User: How can a nanobody grip a largely helical surface where greasy and aromatic side chains lie beside charged ones? The target is a glycosyl transferase family protein from Lactobacillaceae.

Target: MKIFVTVATHEQSFTRLMKQIELAAKDNPQDEFYVQYGYSVVPTGKNIHCEKFMTYSHMKEMYQKCDCVVMHAGPASMFDALNAKITPIIVPRYHDLNEHVNNHQVEFTKFLESKAFPIIAVYKDDSLEGALDDVRKGMAVKGYKSHQQKFCSDLENIIEQLMP

Starting nanobody: QVQLQESGGGLVQAGGSLRLSCAASGSTSGIVSMGWYRQAPGKEREFVATIIVLGFTNYADSVKGRFTISRDNAKNTVYLQMNSLKPEDTAVYYCAVETVFGSDDSDDRYYWGQGTQVTVSS

Folding the sequences together gives this model.
Amino acid sequence: MKIFVTVATHEQSFTRLMKQIELAAKDNPQDEFYVQYGYSVVPTGKNIHCEKFMTYSHMKEMYQKCDCVVMHAGPASMFDALNAKITPIIVPRYHDLNEHVNNHQVEFTKFLESKAFPIIAVYKDDSLEGALDDVRKGMAVKGYKSHQQKFCSDLENIIEQLMP
Amino acid sequence: QVQLQESGGGLVQAGGSLRLSCAASGSTSGIVSMGWYRQAPGKEREFVATIIVLGFTNYADSVKGRFTISRDNAKNTVYLQMNSLKPEDTAVYYCAVETVFGSDDSDDRYYWGQGTQVTVSS
Repeated sequence: MKIFVTVATHEQSFTRLMKQIELAAKDNPQDEFYVQYGYSVVPTGKNIHCEKFMTYSHMKEMYQKCDCVVMHAGPASMFDALNAKITPIIVPRYHDLNEHVNNHQVEFTKFLESKAFPIIAVYKDDSLEGALDDVRKGMAVKGYKSHQQKFCSDLENIIEQLMP
Repeated sequence: QVQLQESGGGLVQAGGSLRLSCAASGSTSGIVSMGWYRQAPGKEREFVATIIVLGFTNYADSVKGRFTISRDNAKNTVYLQMNSLKPEDTAVYYCAVETVFGSDDSDDRYYWGQGTQVTVSS
């Protein structure tokens, strides 16, 4: 399985995520991890390929080529993954772990789940490997198509209202 | 390119109200989040409120219950209704937007307004 991991350009380190990526890569040597690490620590492993920043074109290529994406809970990043028809695994940043200035990402992730959006949430007490196993079993695909169609329609309507 | 213009700032007595407006113009396609930040003299810029295109709102704890963010999609405008104002709310208030992917030559996802002054006298 090819996994795209992105932390965008957020200036605070996301060490917790990178440690979970290293563990998942070690336990799953058949997988390939493509990590855009930004200002975070660099994860290491034989099946981990790292780049600090990516151009917009390069990120679009990663969404097309990868089987899933692991990302922080940024609204723009989430919409980009869903528009590319990839199930996002959302790892929200926590204030009390010094990952974000507030718990906005945790609250946003819970909001998306409450609306049955086609995401897989990985909270601080959850396992990333467990979420990756769920994707391999096709668990995310069961809810993805129905919510994707509604979500894409809602996004298009919102964009049209913003763009005369 | 997105241009943001804030308005509605001014001087108000403690306990009073103000309504800030932020109009977005230019390439407004792909705006997914609009919000407000503020910066008092000698302090760092701090989060106030955001609204996303799905209607999710988030507020700083210091303003919850007093401030309300809203959006007029037809006008590409976000509003901040500020009630029960306190002297500690005195700051320059900045509008900000987050967009989906920019052009191939740009990674800019955030655009900022020039700011509007809010002064709350005791």

Reply: It has to cover the nonpolar patches while leaving buried polar groups with partners. Initially, CDR2 lies against the target's F79, F108 and F111, while CDR3 reaches target Y56 and D80. Every structure and binding verdict here comes from computation, not experiment. Numbering runs sequentially along each chain, without an antibody scheme.

User: What do the binder mutations F101I, G102H and S106T do?

Reply: Predicted binding is about unchanged. F101 lay against target Y56, K60, Y63 and D80, whereas isoleucine reaches only Y56, and T106 has no lasting contact. H102 meets target M163 and binder D104 gains backbone hydrogen bonds, perhaps compensating.

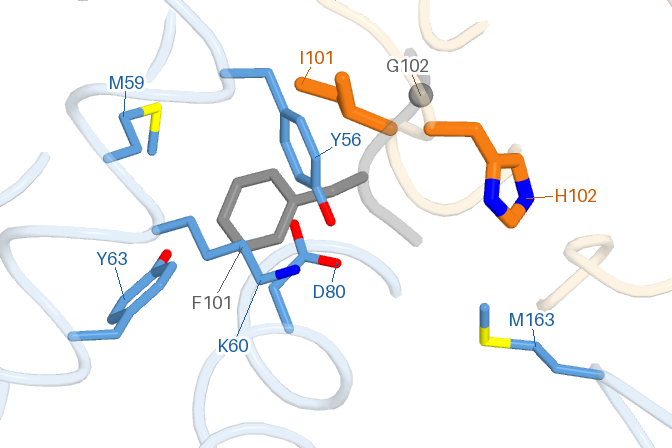
F101I and G102H near target Y56, D80 and M163, with old side chains gray, new ones orange and target residues blue. The close-ups each come from a single predicted structure, whose polar contacts are dashed; some don't hold up in repeat predictions, and the text doesn't count them.

User: And N58I with R109T?

Reply: This mutant is expected to be a weaker binder. N58 touched target H104, and R109 formed a salt bridge with target D80. Threonine cannot replace that charge, but the mutant's pose is too uncertain to assign blame.

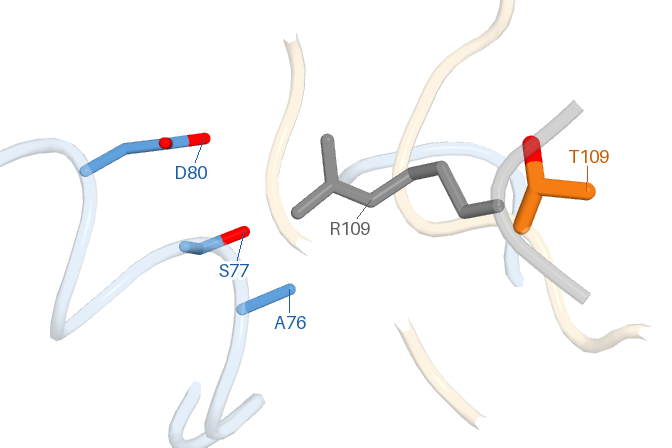
R109T beside target A76, S77 and D80.

User: What about N58L with F101L?

Reply: That is a predicted gain, and becomes the parent. L58 stays against target H104, now joined by framework F47. L101 touches fewer residues than phenylalanine, keeping target Y56 and D80, but its backbone hydrogen-bonds to D80. Either mutation could be responsible.

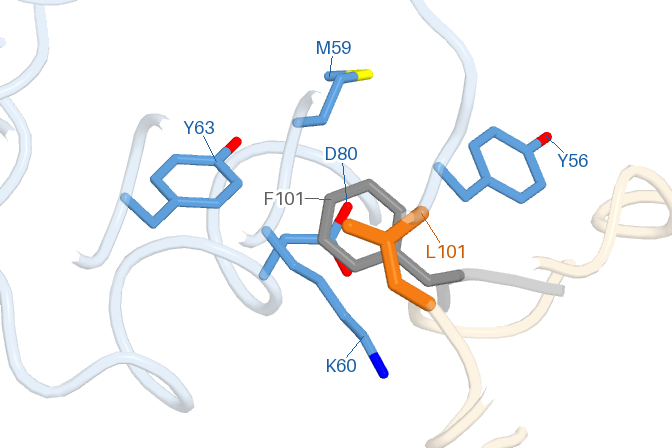
F101L among target Y56, K60, Y63 and D80.

User: What happens with D105G?

Reply: The prediction hardly moves, so the parent stays. Neither aspartate nor glycine holds a steady target contact at this CDR3 position.

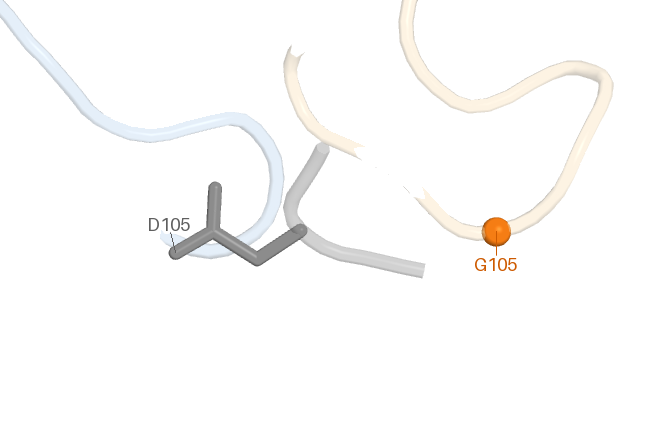
D105G, with the old binder laid onto the new pose and no target residue close enough to draw.

User: And its neighbor, D104S?

Reply: It is computed to be neutral. Position 104 makes no lasting contact before or after, so its charge seems dispensable in this parent.

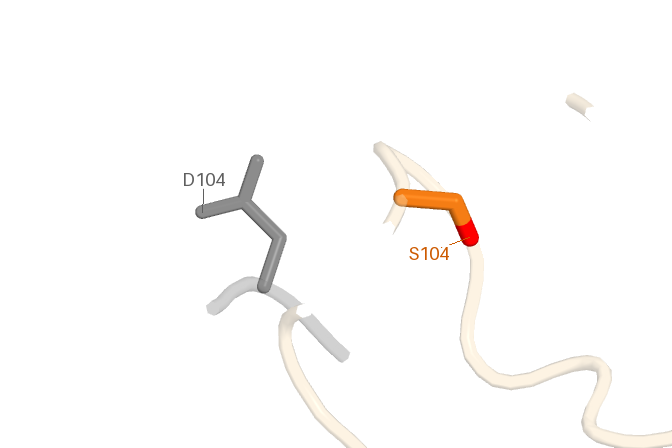
D104S, with the old binder overlaid on the new pose and no target residue near enough to show.

User: How does V53W with S103L fare?

Reply: It is expected to be a stronger binder, and both mutations carry forward. In CDR2, valine touched target F79 and L162. Tryptophan nestles among F79, L82, F108, L112 and F117 and hydrogen-bonds to the backbone of P75. A large ring with an NH donor suits such a greasy pocket with an available carbonyl. Position 103 stays out of steady contact, so W53 is the likelier cause, though it is not isolated.

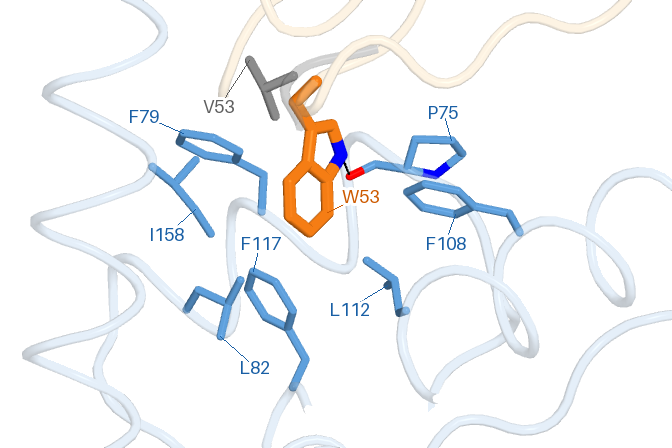
V53W among target P75, F79, L82, F108, L112 and F117.

User: What if D104S and D105G come together?

Reply: The pair is computed to be unfavorable, although each was neutral in the previous parent. Locally little changes: 104 remains unengaged and 105 only grazes target Y56. However, W53 loses its hydrogen bond, suggesting an indirect effect on how the binder sits.

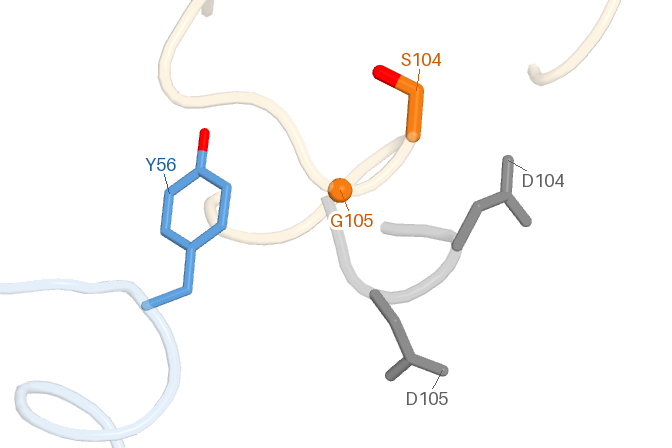
D104S and D105G near target Y56.

User: What does S33T do in CDR1?

Reply: It brings a predicted gain and joins the parent. Serine had no steady partner, while threonine, one methyl group larger, reaches target P75, plausibly filling a small gap. Binder L101 also regains a side-on contact with target D80.

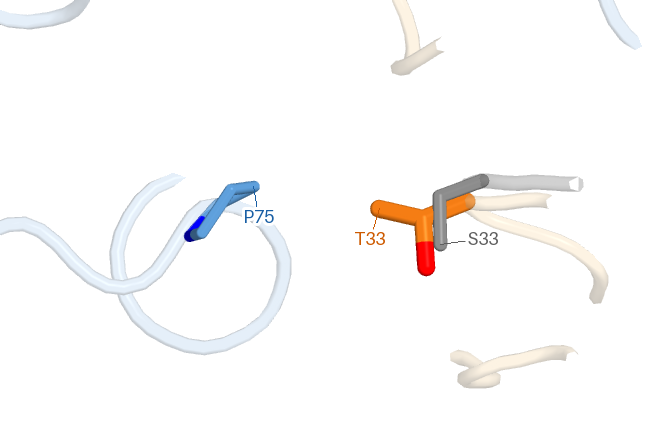
S33T beside target P75.

User: And V100A with D105G?

Reply: A loss is predicted. Alanine still touches target F79, as valine did. In this parent, though, D105 hydrogen-bonds to target Y56 and rests against it, and glycine does neither, which may explain the result.

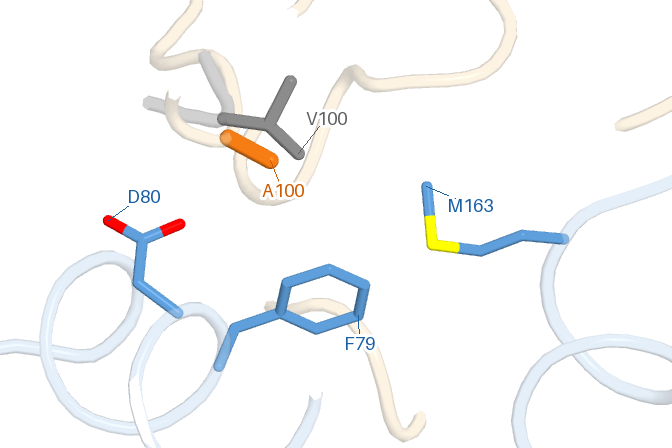
V100A near target F79, D80 and M163.

User: How does the current parent take D104S with D105G?

Reply: The predicted loss is large. Position 104 still has no steady partner, but the link from D105 to target Y56 disappears. W53 also loses its hydrogen bond and its contact with target L82. The pair probably costs more now that D105 is engaged.

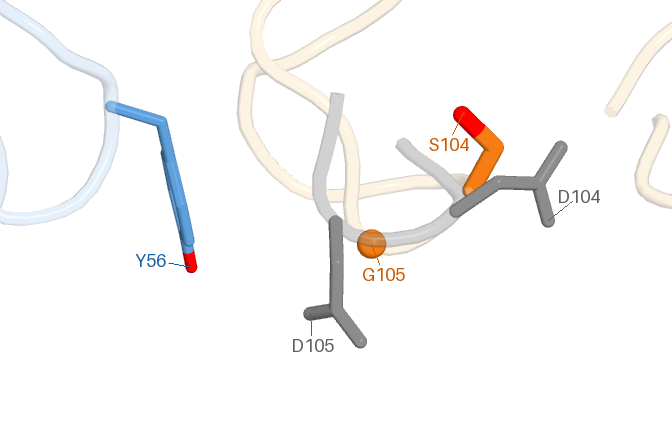
D104S and D105G beside target Y56.

User: What about G102K, D104S and R109Y?

Reply: This mutant is expected to be a much weaker binder. Tyrosine gives up the salt bridge to target D80 and touches T9 instead. K102 finds no partner, S104 meets target T55, and the pose shifts. The missing charge pair is a plausible cause, though three mutations share the result.

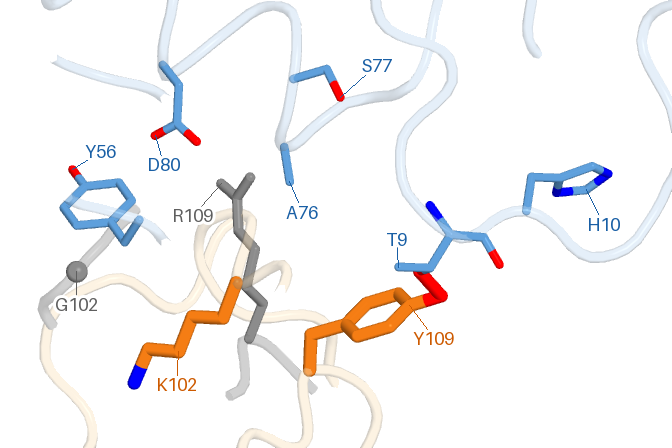
R109Y and G102K near target T9, Y56 and D80.

User: And E98I with D105N?

Reply: That is computed to be strongly unfavorable. Asparagine preserves the hydrogen bond to target Y56, while I98 only brushes target A76, where glutamate sat snugly. Binder T33 also leaves target P75. These changes cast suspicion on E98I, but both mutations remove a negative charge, so neither is cleared.

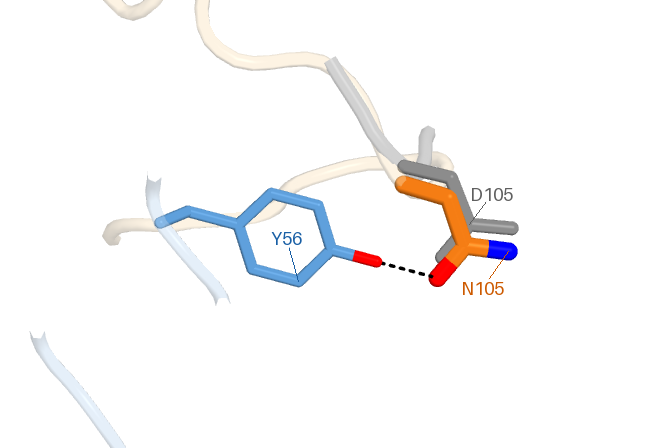
D105N beside target Y56.

User: What comes of V100A with R109Y?

Reply: Another large predicted loss. A100 keeps target F79, but Y109 again trades the D80 salt bridge for T9, and D105 loses its hydrogen bond to target Y56. Every mutant lacking R109 so far has fared worse, which suggests the charge pair anchors CDR3.

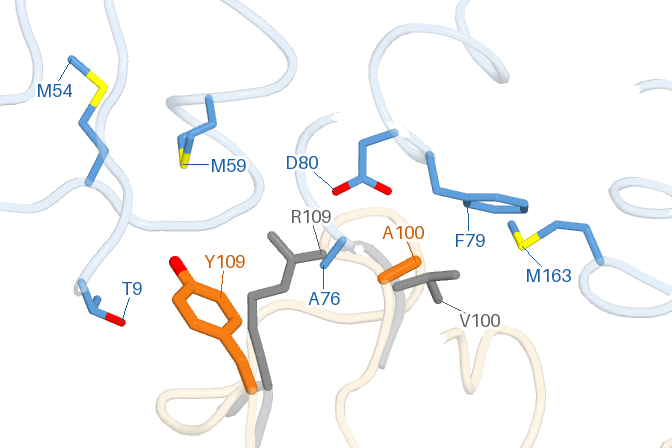
R109Y and V100A near target T9, F79 and D80.

User: And T99K, V100A and D104S together?

Reply: The combination is computed to be favorable and becomes the parent. Local contacts explain little: 99 still skims target A76, A100 keeps F79, and S104 just brushes Y56. Elsewhere, binder G30 and N73 gain hydrogen bonds to target L162 and Q161, and W53 reaches I158, although T33 loses P75 and D105 its bond to Y56. The binder may settle differently, but no single mutation can be credited.

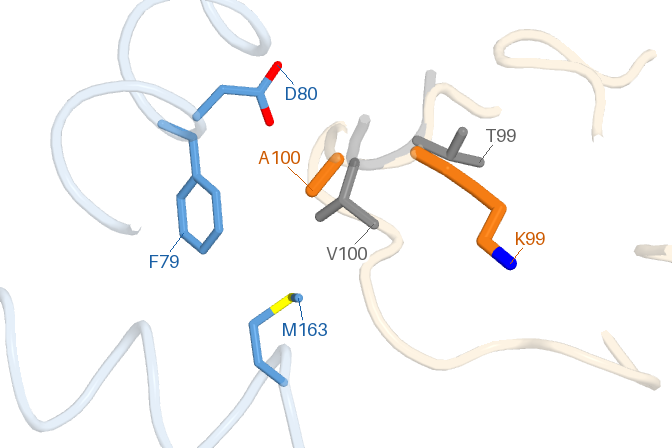
V100A and T99K near target F79, D80 and M163.

User: What about W53V with D105S?

Reply: A far weaker binder is expected. Valine touches target F79, L162 and M163, but cannot fill the pocket or bond to P75. Serine loses the hydrogen bonds D105 now makes to target S57, and its backbone bonds to K60 instead. The pose shifts, consistent with losing two anchors.

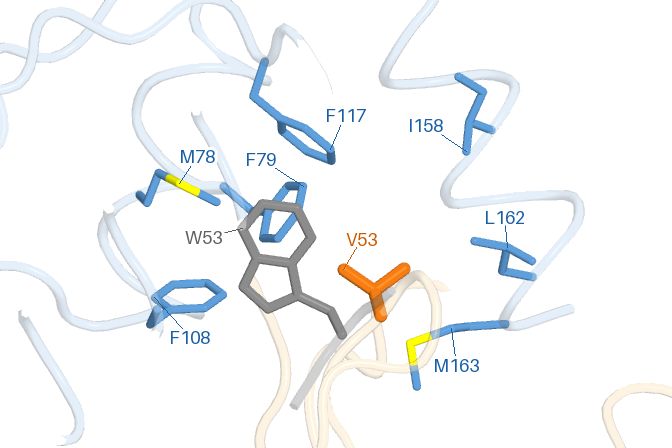
W53V near target M78, F79, F108, F117 and I158.

User: Which design comes out best?

Reply: The one carrying S33T, V53W, N58L, T99K, V100A, F101L, S103L and D104S. It is expected to be a much stronger binder than the start, with moderate confidence in its modelled interface.

Final nanobody: QVQLQESGGGLVQAGGSLRLSCAASGSTSGIVTMGWYRQAPGKEREFVATIIWLGFTLYADSVKGRFTISRDNAKNTVYLQMNSLKPEDTAVYYCAVEKALGLSDSDDRYYWGQGTQVTVSS

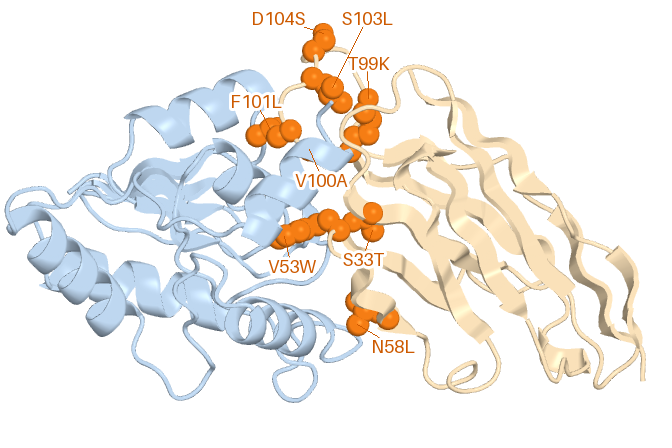
The final complex, with the target pale blue, the binder pale orange and side chains that differ from the start as orange spheres.

User: So what does this target want from a binder?

Reply: The predictions favor a nonpolar core with polar anchors around it. Tryptophan at binder 53 fills the pocket around target F79, L82 and F108 and bonds to the P75 backbone. Binder I52, L54 and F56, never varied, cover the adjoining aromatic surface. Leucine suits 58, against target H104, and 101, beside Y56 and D80. Threonine is favored over serine at 33, although its P75 contact does not persist.

In CDR3, they favor arginine at 109 to pair with target D80, aspartate at 105 for the Y56 and S57 edge, and, more tentatively, E98. Positions 100 and 104 can accept smaller residues in the right combination. Avoid shrinking W53, removing the charge at 109, or replacing both aspartates at 104 and 105, and recheck neutral mutations whenever the parent changes.